A glutamate projects from a helix at the heart of this site, with a stretch of β-sheet on one side and a hydrophobic patch on the other. It belongs to the target, an NADH:ubiquinone oxidoreductase 30 kDa subunit domain-containing protein from the TACK group of archaea.

Target sequence: MVEEYPKLAETLKNELKEALLGYEHIAEKKAFVALVDRGSLIKALELLNKISGGEVHLTSINGADLGEREMELTYFIWLLPQKIRVLVKTRLPKDDLKIQSAVKVMPAAILYEREVHEMLGVVFEGHPRLERLFLPEDWPEGVYPLRRD

Starting minibinder (63 residues): GFIDKYIAKKFIKLFEDNSEGLDKEEKEDLLDLIKDHFSEVYPDYLPLVSEVYKFIKKLIRKQ

A model of the two together, with the target as the first chain:
């Protein structure tokens, strides 16, 4: 088990290559931030599952409207053996809000993806039941409360 | 409103779900990480994020 952040960064670079668009180690918060191309998001999560020996928790998926042409998703991940928090970030163009569902890799994603879908309109391809979760029943169709446009 | 309550609940739940087994200093580090993330993700709700941060920080310091 590796506690060193440089070894995590090296593993991600070697396996993701150009799909790893950037990363940052925030030492004072024991956190690692990785920006990953959306087409490789599932590969990144699979790699974290492997690195942790299967002892990984996905504790949130947060979506953000970046204001211009992109949405950003953040997968908040806890690697139990390493005691490292990994924020895997990916960006979606607003004219194509699609990404592969993470449910098959990290089943905890199932409700988080419904939440992001209803709040921002992101489509998680392969999700078994992409329906509303939190919005009131009378909330208008096509109105996404966390969008900035 | 609804969105404020949603953001506050999500902040609190994320802290609770990640804080098991942490000592006081580790909880403060987690709280700072979540606050910075929410400030980036929800830039239109910075006063709310600050309020939730301060509330949880007081709870940690009373332990």
């Amino acid at each position: 088990m590796v506690e060193e952040y440089p070894k995590l960064a090296e593993t991600l670079k070697n396996e993701l290559k150009e799909a790893l668009l950037g990363y940052e180690h925030i030492a004072e918060k024991k956190a690692f931030v990785a920006l990953v191309d959306r087409g490789s998001l599932i590969k990144a999560l699979e790699l974290l599952n492997k690195i942790s020996g299967g002892e990984v928790h996905l504790t949130s998926i947060n979506g953000a409207d970046l204001g211009e042409r992109e949405m950003e998703l953040t997968y908040f991940i806890w690697l139990l053996p390493q005691k490292i928090r990994v924020l895997v970030k990916t960006r979606l163009p607003k004219d194509d809000l699609k990404i592969q569902s993470a449910v098959k890799v990290m089943p905890a994603a199932i409700l988080y993806e419904r939440e992001v879908h209803e709040m921002l309109g992101v489509v998680f391809e392969g999700h078994p039941r992409l329906e509303r979760l939190f919005l009131p029943e009378d909330w208008p169709e096509g109105v996404y409360p966390l969008r900035r446009d | 409103g609804f969105i404020d309550k949603y953001i506050a609940k999500k902040f609190i739940k994320l802290f609770e779900d990640n804080s098991e087994g942490l000592d006081k200093e580790e909880k403060e580090d987690l709280l700072d990480l979540i606050k910075d993330h929410f400030s980036e993700v929800y830039p239109d709700y910075l006063p709310l994020v600050s309020e939730v941060y301060k509330f949880i920080k007081k709870l940690i310091r009373k332990q």

The binder's first helix initially ran past this glutamate, Glu115, while its second helix lay against the target's sheet. Each step made replacements in the incumbent, the best design so far, and was judged against it. All structures were predicted, and all outcomes were calculated from their interfaces rather than measured.

## Step 1: positions 10, 14 and 37

Changing lysine 10 to glutamate, leucine 14 to serine and histidine 37 to leucine was strongly disfavored by the calculation. No reliable complex emerged. In the incumbent, Lys10 formed a salt bridge with target Glu115, Leu14 rested on target Thr59 and Phe76, and His37 hydrogen-bonded to target Asn62. Charge repulsion, lost hydrophobic burial and a missing polar group could each have contributed. The starting design remained.

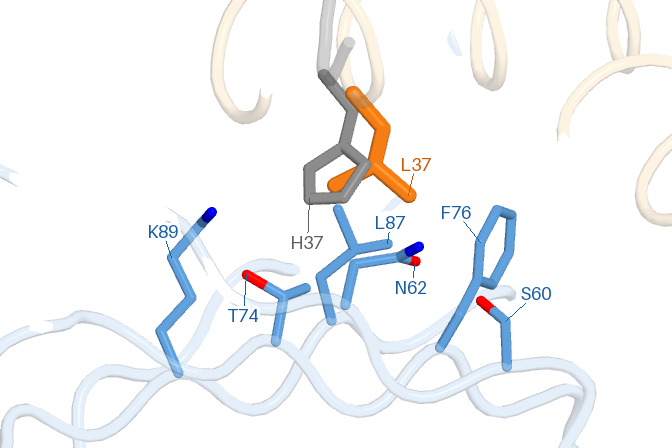
Histidine 37 to leucine near target Asn62, Thr74 and Phe76, with the old side chain gray, the new one orange and target residues blue. These views use one predicted model apiece and draw its polar contacts as dashes; the text goes by what most predictions agree on, which may be fewer bonds.

## Step 2: position 5

Lysine 5 to arginine was predicted to be neutral and was not kept. Neither side chain made lasting contact with the target, so this first-helix position probably had little bearing on the interface.

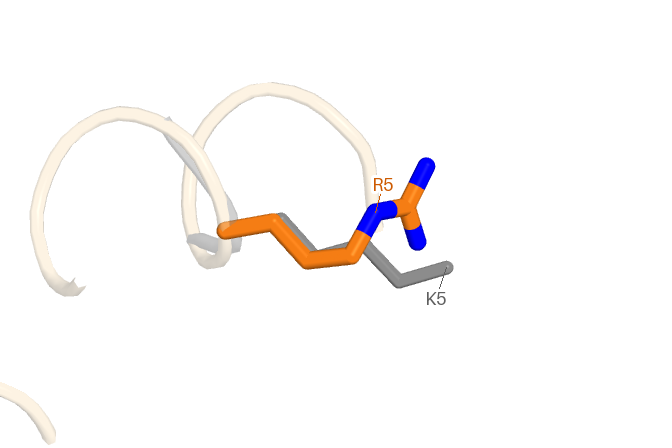
Lysine 5 to arginine, with no target residue near enough to be drawn.

## Step 3: positions 2, 10 and 40

Together, phenylalanine 2 to tyrosine, lysine 10 to tyrosine and glutamate 40 to arginine were expected to hurt, and were discarded. Tyr2 retained target Leu135 but lost Met119 and Pro136. Tyr10 gave up the Glu115 salt bridge and hydrogen-bonded to the backbone of target Ile61. Arg40 turned an unfavorable approach to target Glu72 into a salt bridge, but came near the target's positive Lys89 and Arg91. Their effects could not be separated.

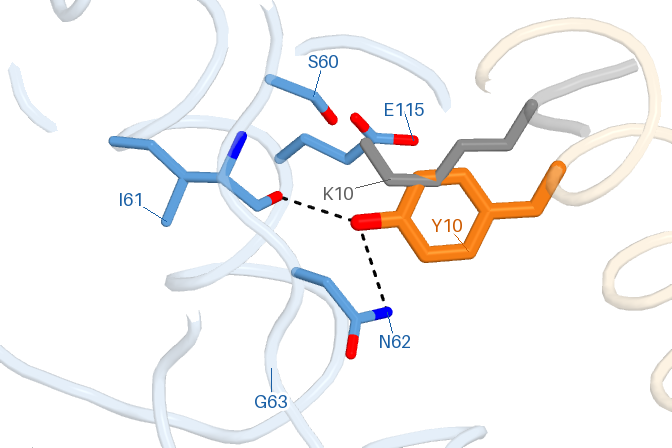
Lysine 10 to tyrosine beside target Ser60, Ile61, Asn62 and Glu115.

## Step 4: positions 33, 40 and 42

A design combining leucine 33 to tryptophan, glutamate 40 to arginine and tyrosine 42 to isoleucine was predicted to bind far more weakly and was dropped. Its placement on the target was uncertain. Leu33 had fitted against target Lys29, Ala31 and Arg85, where an indole may have been too bulky, and Tyr42 had touched target Leu146. No single cause could be assigned.

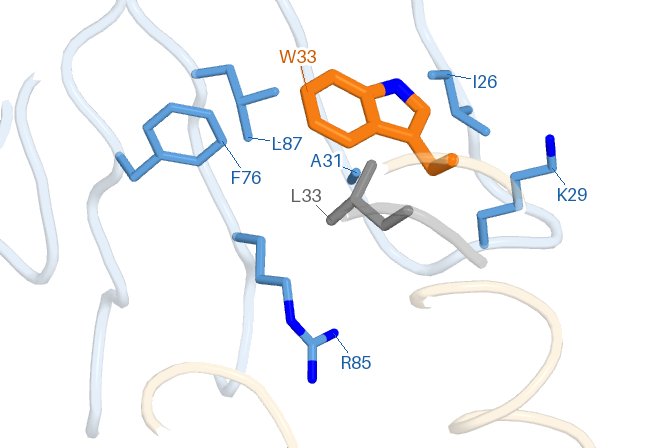
Leucine 33 to tryptophan among target Lys29, Ala31, Arg85 and Leu87.

## Step 5: position 32

Aspartate 32 to glutamate was expected neither to help nor to hurt. Both acids leaned on target Lys29 from the second helix, and the extra methylene found no new partner. Aspartate stayed.

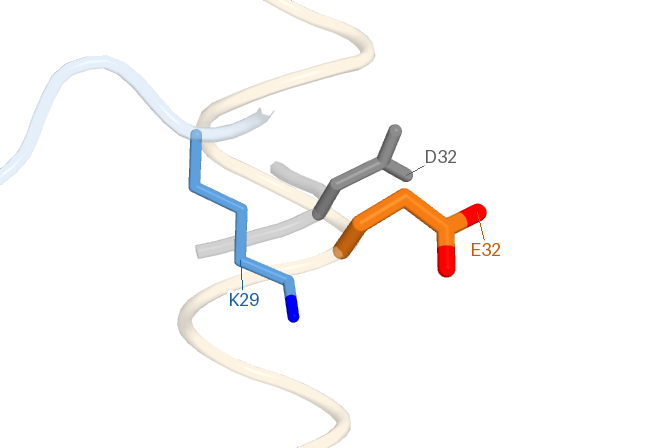
Aspartate 32 to glutamate next to target Lys29.

## Step 6: position 36

The calculation was indifferent to changing aspartate 36 to arginine, and the incumbent stood. The salt bridge to target Lys29 gave way to one with target Glu24, along with packing against target Ile26. With partners of both signs in reach, this position apparently accepted either charge.

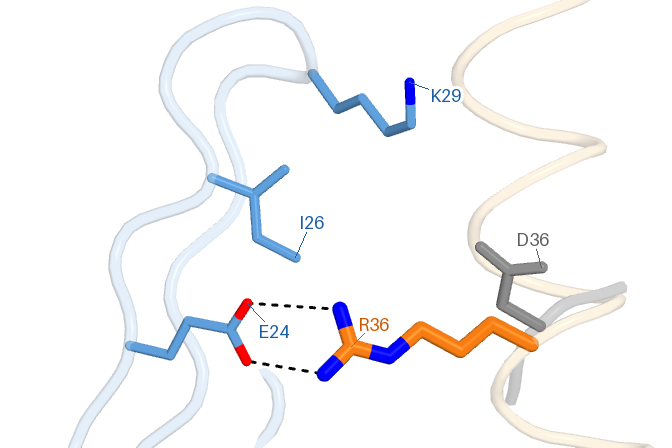
Aspartate 36 to arginine near target Glu24, Ile26 and Lys29.

## Step 7: position 2

Phenylalanine 2 to leucine was predicted to be beneficial and gave a new incumbent. At the start of the first helix, the ring had covered target Met119, Leu135 and Pro136. Leucine kept Pro136 and reached Phe134 and Trp139 instead, while binder Tyr6 also gained contact with Phe134. The smaller, branched side chain may have settled better against this hydrophobic loop, although binder Lys10 lost its hydrogen bond to target Ser60.

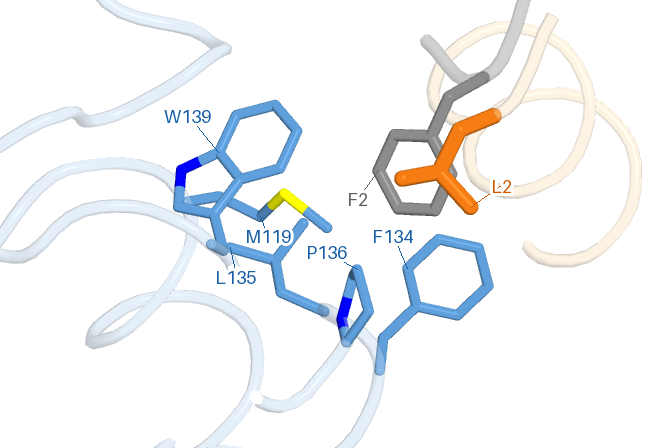
Phenylalanine 2 to leucine against target Met119, Phe134, Pro136 and Trp139.

## Step 8: positions 17, 22 and 30

Aspartate 17 to glutamate, leucine 22 to valine and leucine 30 to phenylalanine were jointly favored by the calculation, and all were carried forward. Asp17 had only grazed target Tyr112, whereas the longer glutamate lay against target Thr59. Position 22, in the loop between the helices, still just brushed target Arg85, and Phe30 met that arginine as leucine had. Binder Tyr42 gained a hydrogen bond to the backbone of target Gly63, while some packing elsewhere was lost. The credit belonged to the set as a whole.

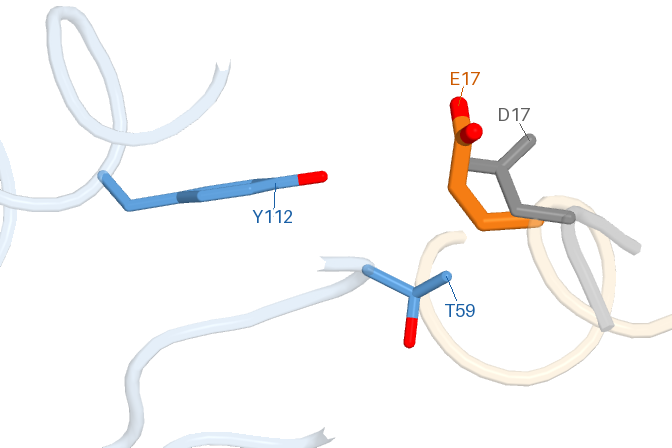
Aspartate 17 to glutamate near target Thr59 and Tyr112.

## Step 9: position 30

With phenylalanine 30 to glutamine, the design was predicted to bind more tightly and became the incumbent. Glutamine lay against target Arg85 as the ring had, and binder Lys10 recovered its hydrogen bond to target Ser60. A flexible polar side chain may have suited the charged neighbor better, but the local contacts did not explain the gain.

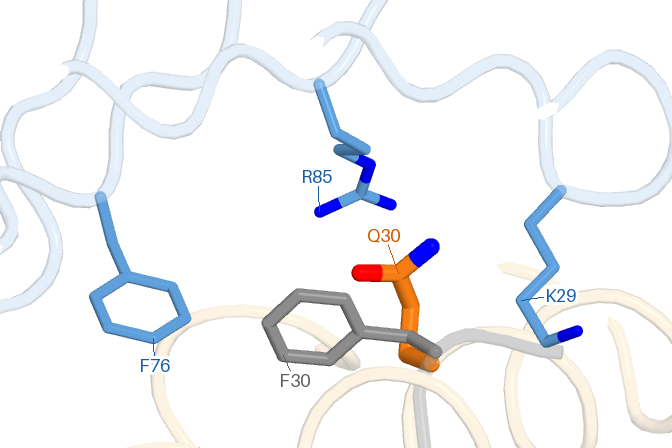
Phenylalanine 30 to glutamine near target Lys29, Phe76 and Arg85.

## Step 10: position 42

Tyrosine 42 to arginine was predicted to be strongly deleterious and was rejected. From the loop after the second helix, tyrosine had hydrogen-bonded to the target's Gly63 backbone and touched Ala64 and Leu146. Arginine bonded to the Leu146 backbone instead, bringing its charge close to target Arg148. Farther away, binder Leu14 lost contact with target Thr59 and Ser60. Repulsion and the loss of an aromatic anchor may have shifted the binder on the sheet.

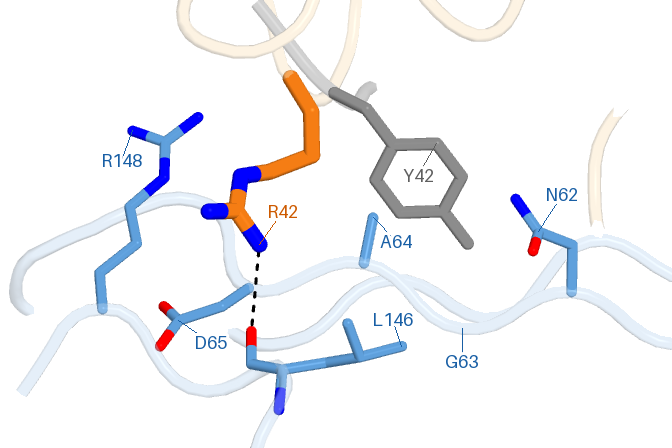
Tyrosine 42 to arginine near target Gly63, Ala64, Leu146 and Arg148.

## Step 11: position 3

Isoleucine 3 to alanine was expected to help and was adopted. Alanine still touched target Pro145, and binder Ile7 now reached target Leu146, although binder Asn18 lost some contact with target Thr59 and Arg85. Trimming the side chain plausibly let this end of the helix sit closer to the target loop.

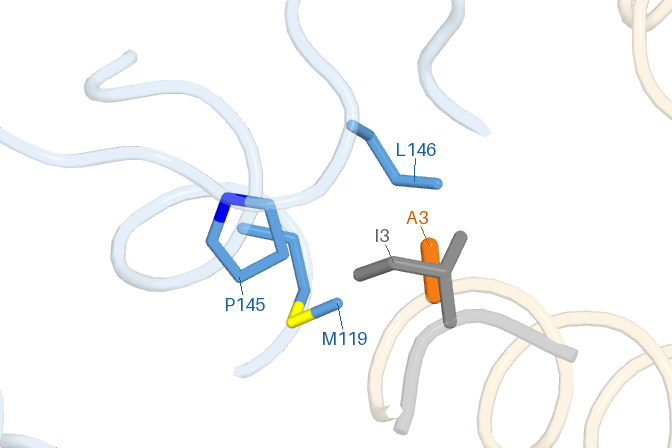
Isoleucine 3 to alanine beside target Met119, Pro145 and Leu146.

## Step 12: position 37

Histidine 37 to tyrosine left the predicted binding essentially unchanged, so histidine was retained. Both rings lay on target Thr74 and Phe76. Tyrosine exchanged the hydrogen bonds to target Asn62 and Lys89 for one to Thr74, suggesting that either polar ring could serve on this part of the sheet.

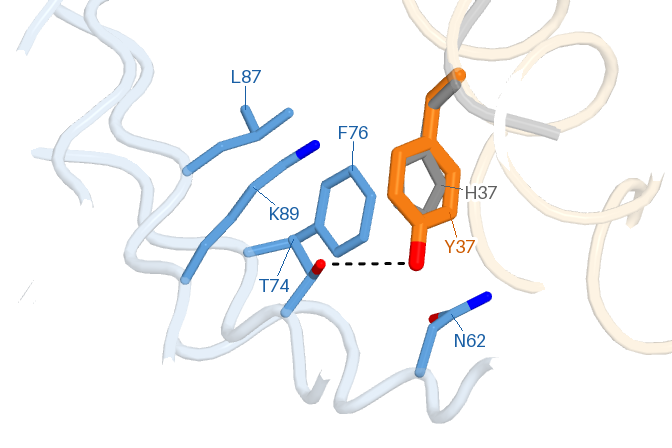
Histidine 37 to tyrosine among target Asn62, Thr74, Phe76 and Lys89.

## Step 13: position 33

Leucine 33 to methionine was neither favored nor disfavored by the calculation, and leucine stayed. Methionine kept target Lys29 and Leu87 and traded Ala31 for Phe76. A flexible hydrophobic side chain of similar size seemed to fill the space equally well.

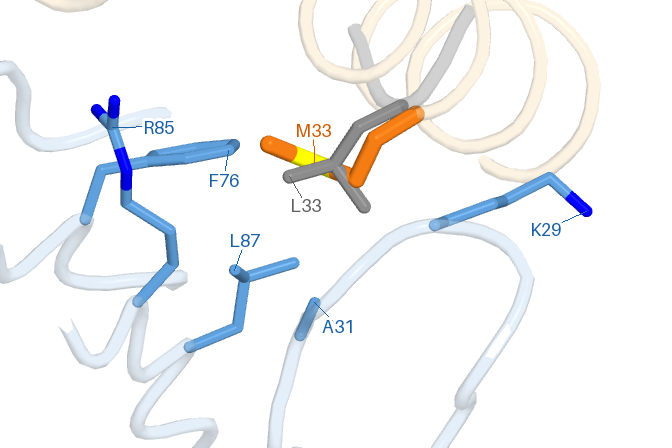
Leucine 33 to methionine near target Lys29, Ala31, Phe76 and Leu87.

## Step 14: position 10

Lysine 10 to glutamine was predicted to be neutral, leaving the incumbent in place. Lysine had paired with target Glu115 and hydrogen-bonded to Ser60 and the Ile61 backbone. Glutamine gave up those interactions but hydrogen-bonded to Glu115, while binder Tyr42 gained a bond to target Asn62. The positive charge thus appeared dispensable when a donor still engaged Glu115, which the tyrosine of step 3 had not done.

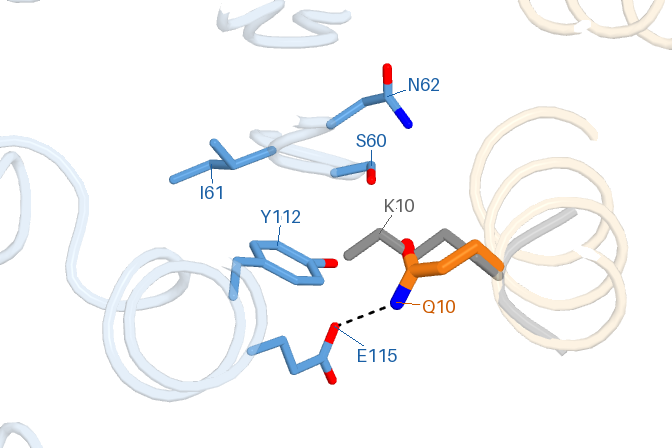
Lysine 10 to glutamine beside target Ser60, Ile61, Asn62 and Glu115.

## Step 15: position 6

Tyrosine 6 to methionine was expected to hurt greatly and was not retained. Tyrosine had hydrogen-bonded to target Glu115 while resting against it, Met119 and Leu146. Methionine touched only Met119 and Phe134. Hydrophobic bulk alone was apparently insufficient where tyrosine supplied both a broad ring and a hydroxyl for the carboxylate.

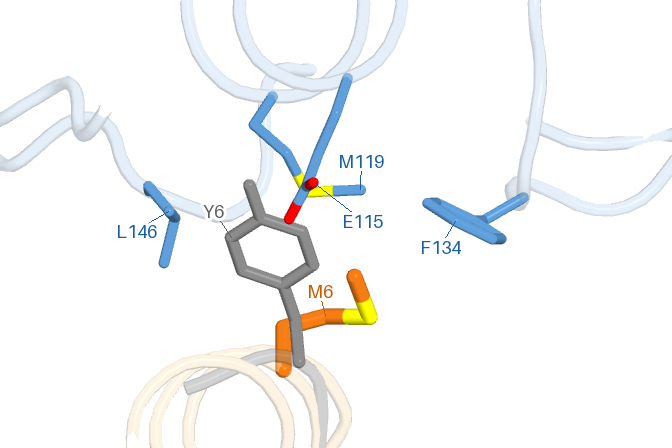
Tyrosine 6 to methionine among target Glu115, Met119, Phe134 and Leu146.

## Step 16: positions 14, 17 and 26

The combination of leucine 14 to glutamate, glutamate 17 to lysine and glutamate 26 to lysine was heavily disfavored by the calculation and was set aside. No dependable binding mode was found. Leu14 had covered target Thr59, Ser60 and Phe76, Glu17 had hydrogen-bonded to target His57, and Glu26 had paired with target Arg85. Burying an acid or reversing either charge could have been responsible.

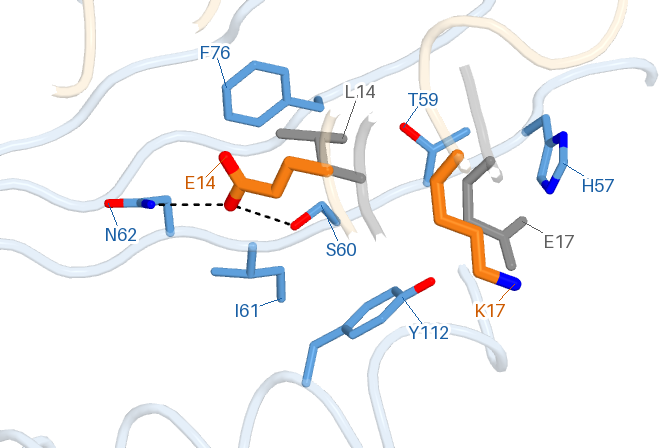
Leucine 14 to glutamate and glutamate 17 to lysine near target His57, Thr59, Ser60 and Phe76.

## What the predictions favor

The best design was the incumbent from step 11, carrying Leu2, Ala3, Glu17, Val22 and Gln30. Its interface was modelled with confidence, and it was predicted to bind far more tightly than the starting design.

Final sequence: GLADKYIAKKFIKLFEENSEGVDKEEKEDQLDLIKDHFSEVYPDYLPLVSEVYKFIKKLIRKQ

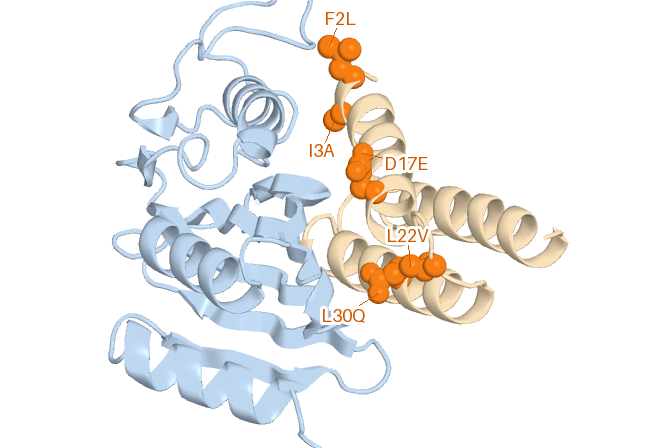
The final complex, with the target pale blue, the binder pale orange and side chains differing from the start shown as orange spheres.

The predictions most clearly favored tyrosines at binder positions 6 and 42, the former engaging target Glu115 and Met119, the latter Gly63 and Ala64. Position 10 suited a long hydrogen-bond donor directed at Glu115, whether lysine or glutamine. Against the target's hydrophobic loop, leucine at 2 and alanine at 3 were preferred to larger residues. Along the sheet, the calculation accepted a polar ring at 37 and a medium-sized hydrophobic residue at 33, and preferred glutamine to phenylalanine at 30. Positions 5, 32 and 36 tolerated the alternatives tried.

Leucine at 14 and glutamates at 17 and 26 also seemed worth keeping, although they were only ever changed in combination. The same caveat applied to avoiding an acid at 10, tryptophan at 33 and arginine at 40. The firmest predicted warnings were against giving up the tyrosine that met target Glu115, and against exchanging the other for a positive charge beside target Arg148.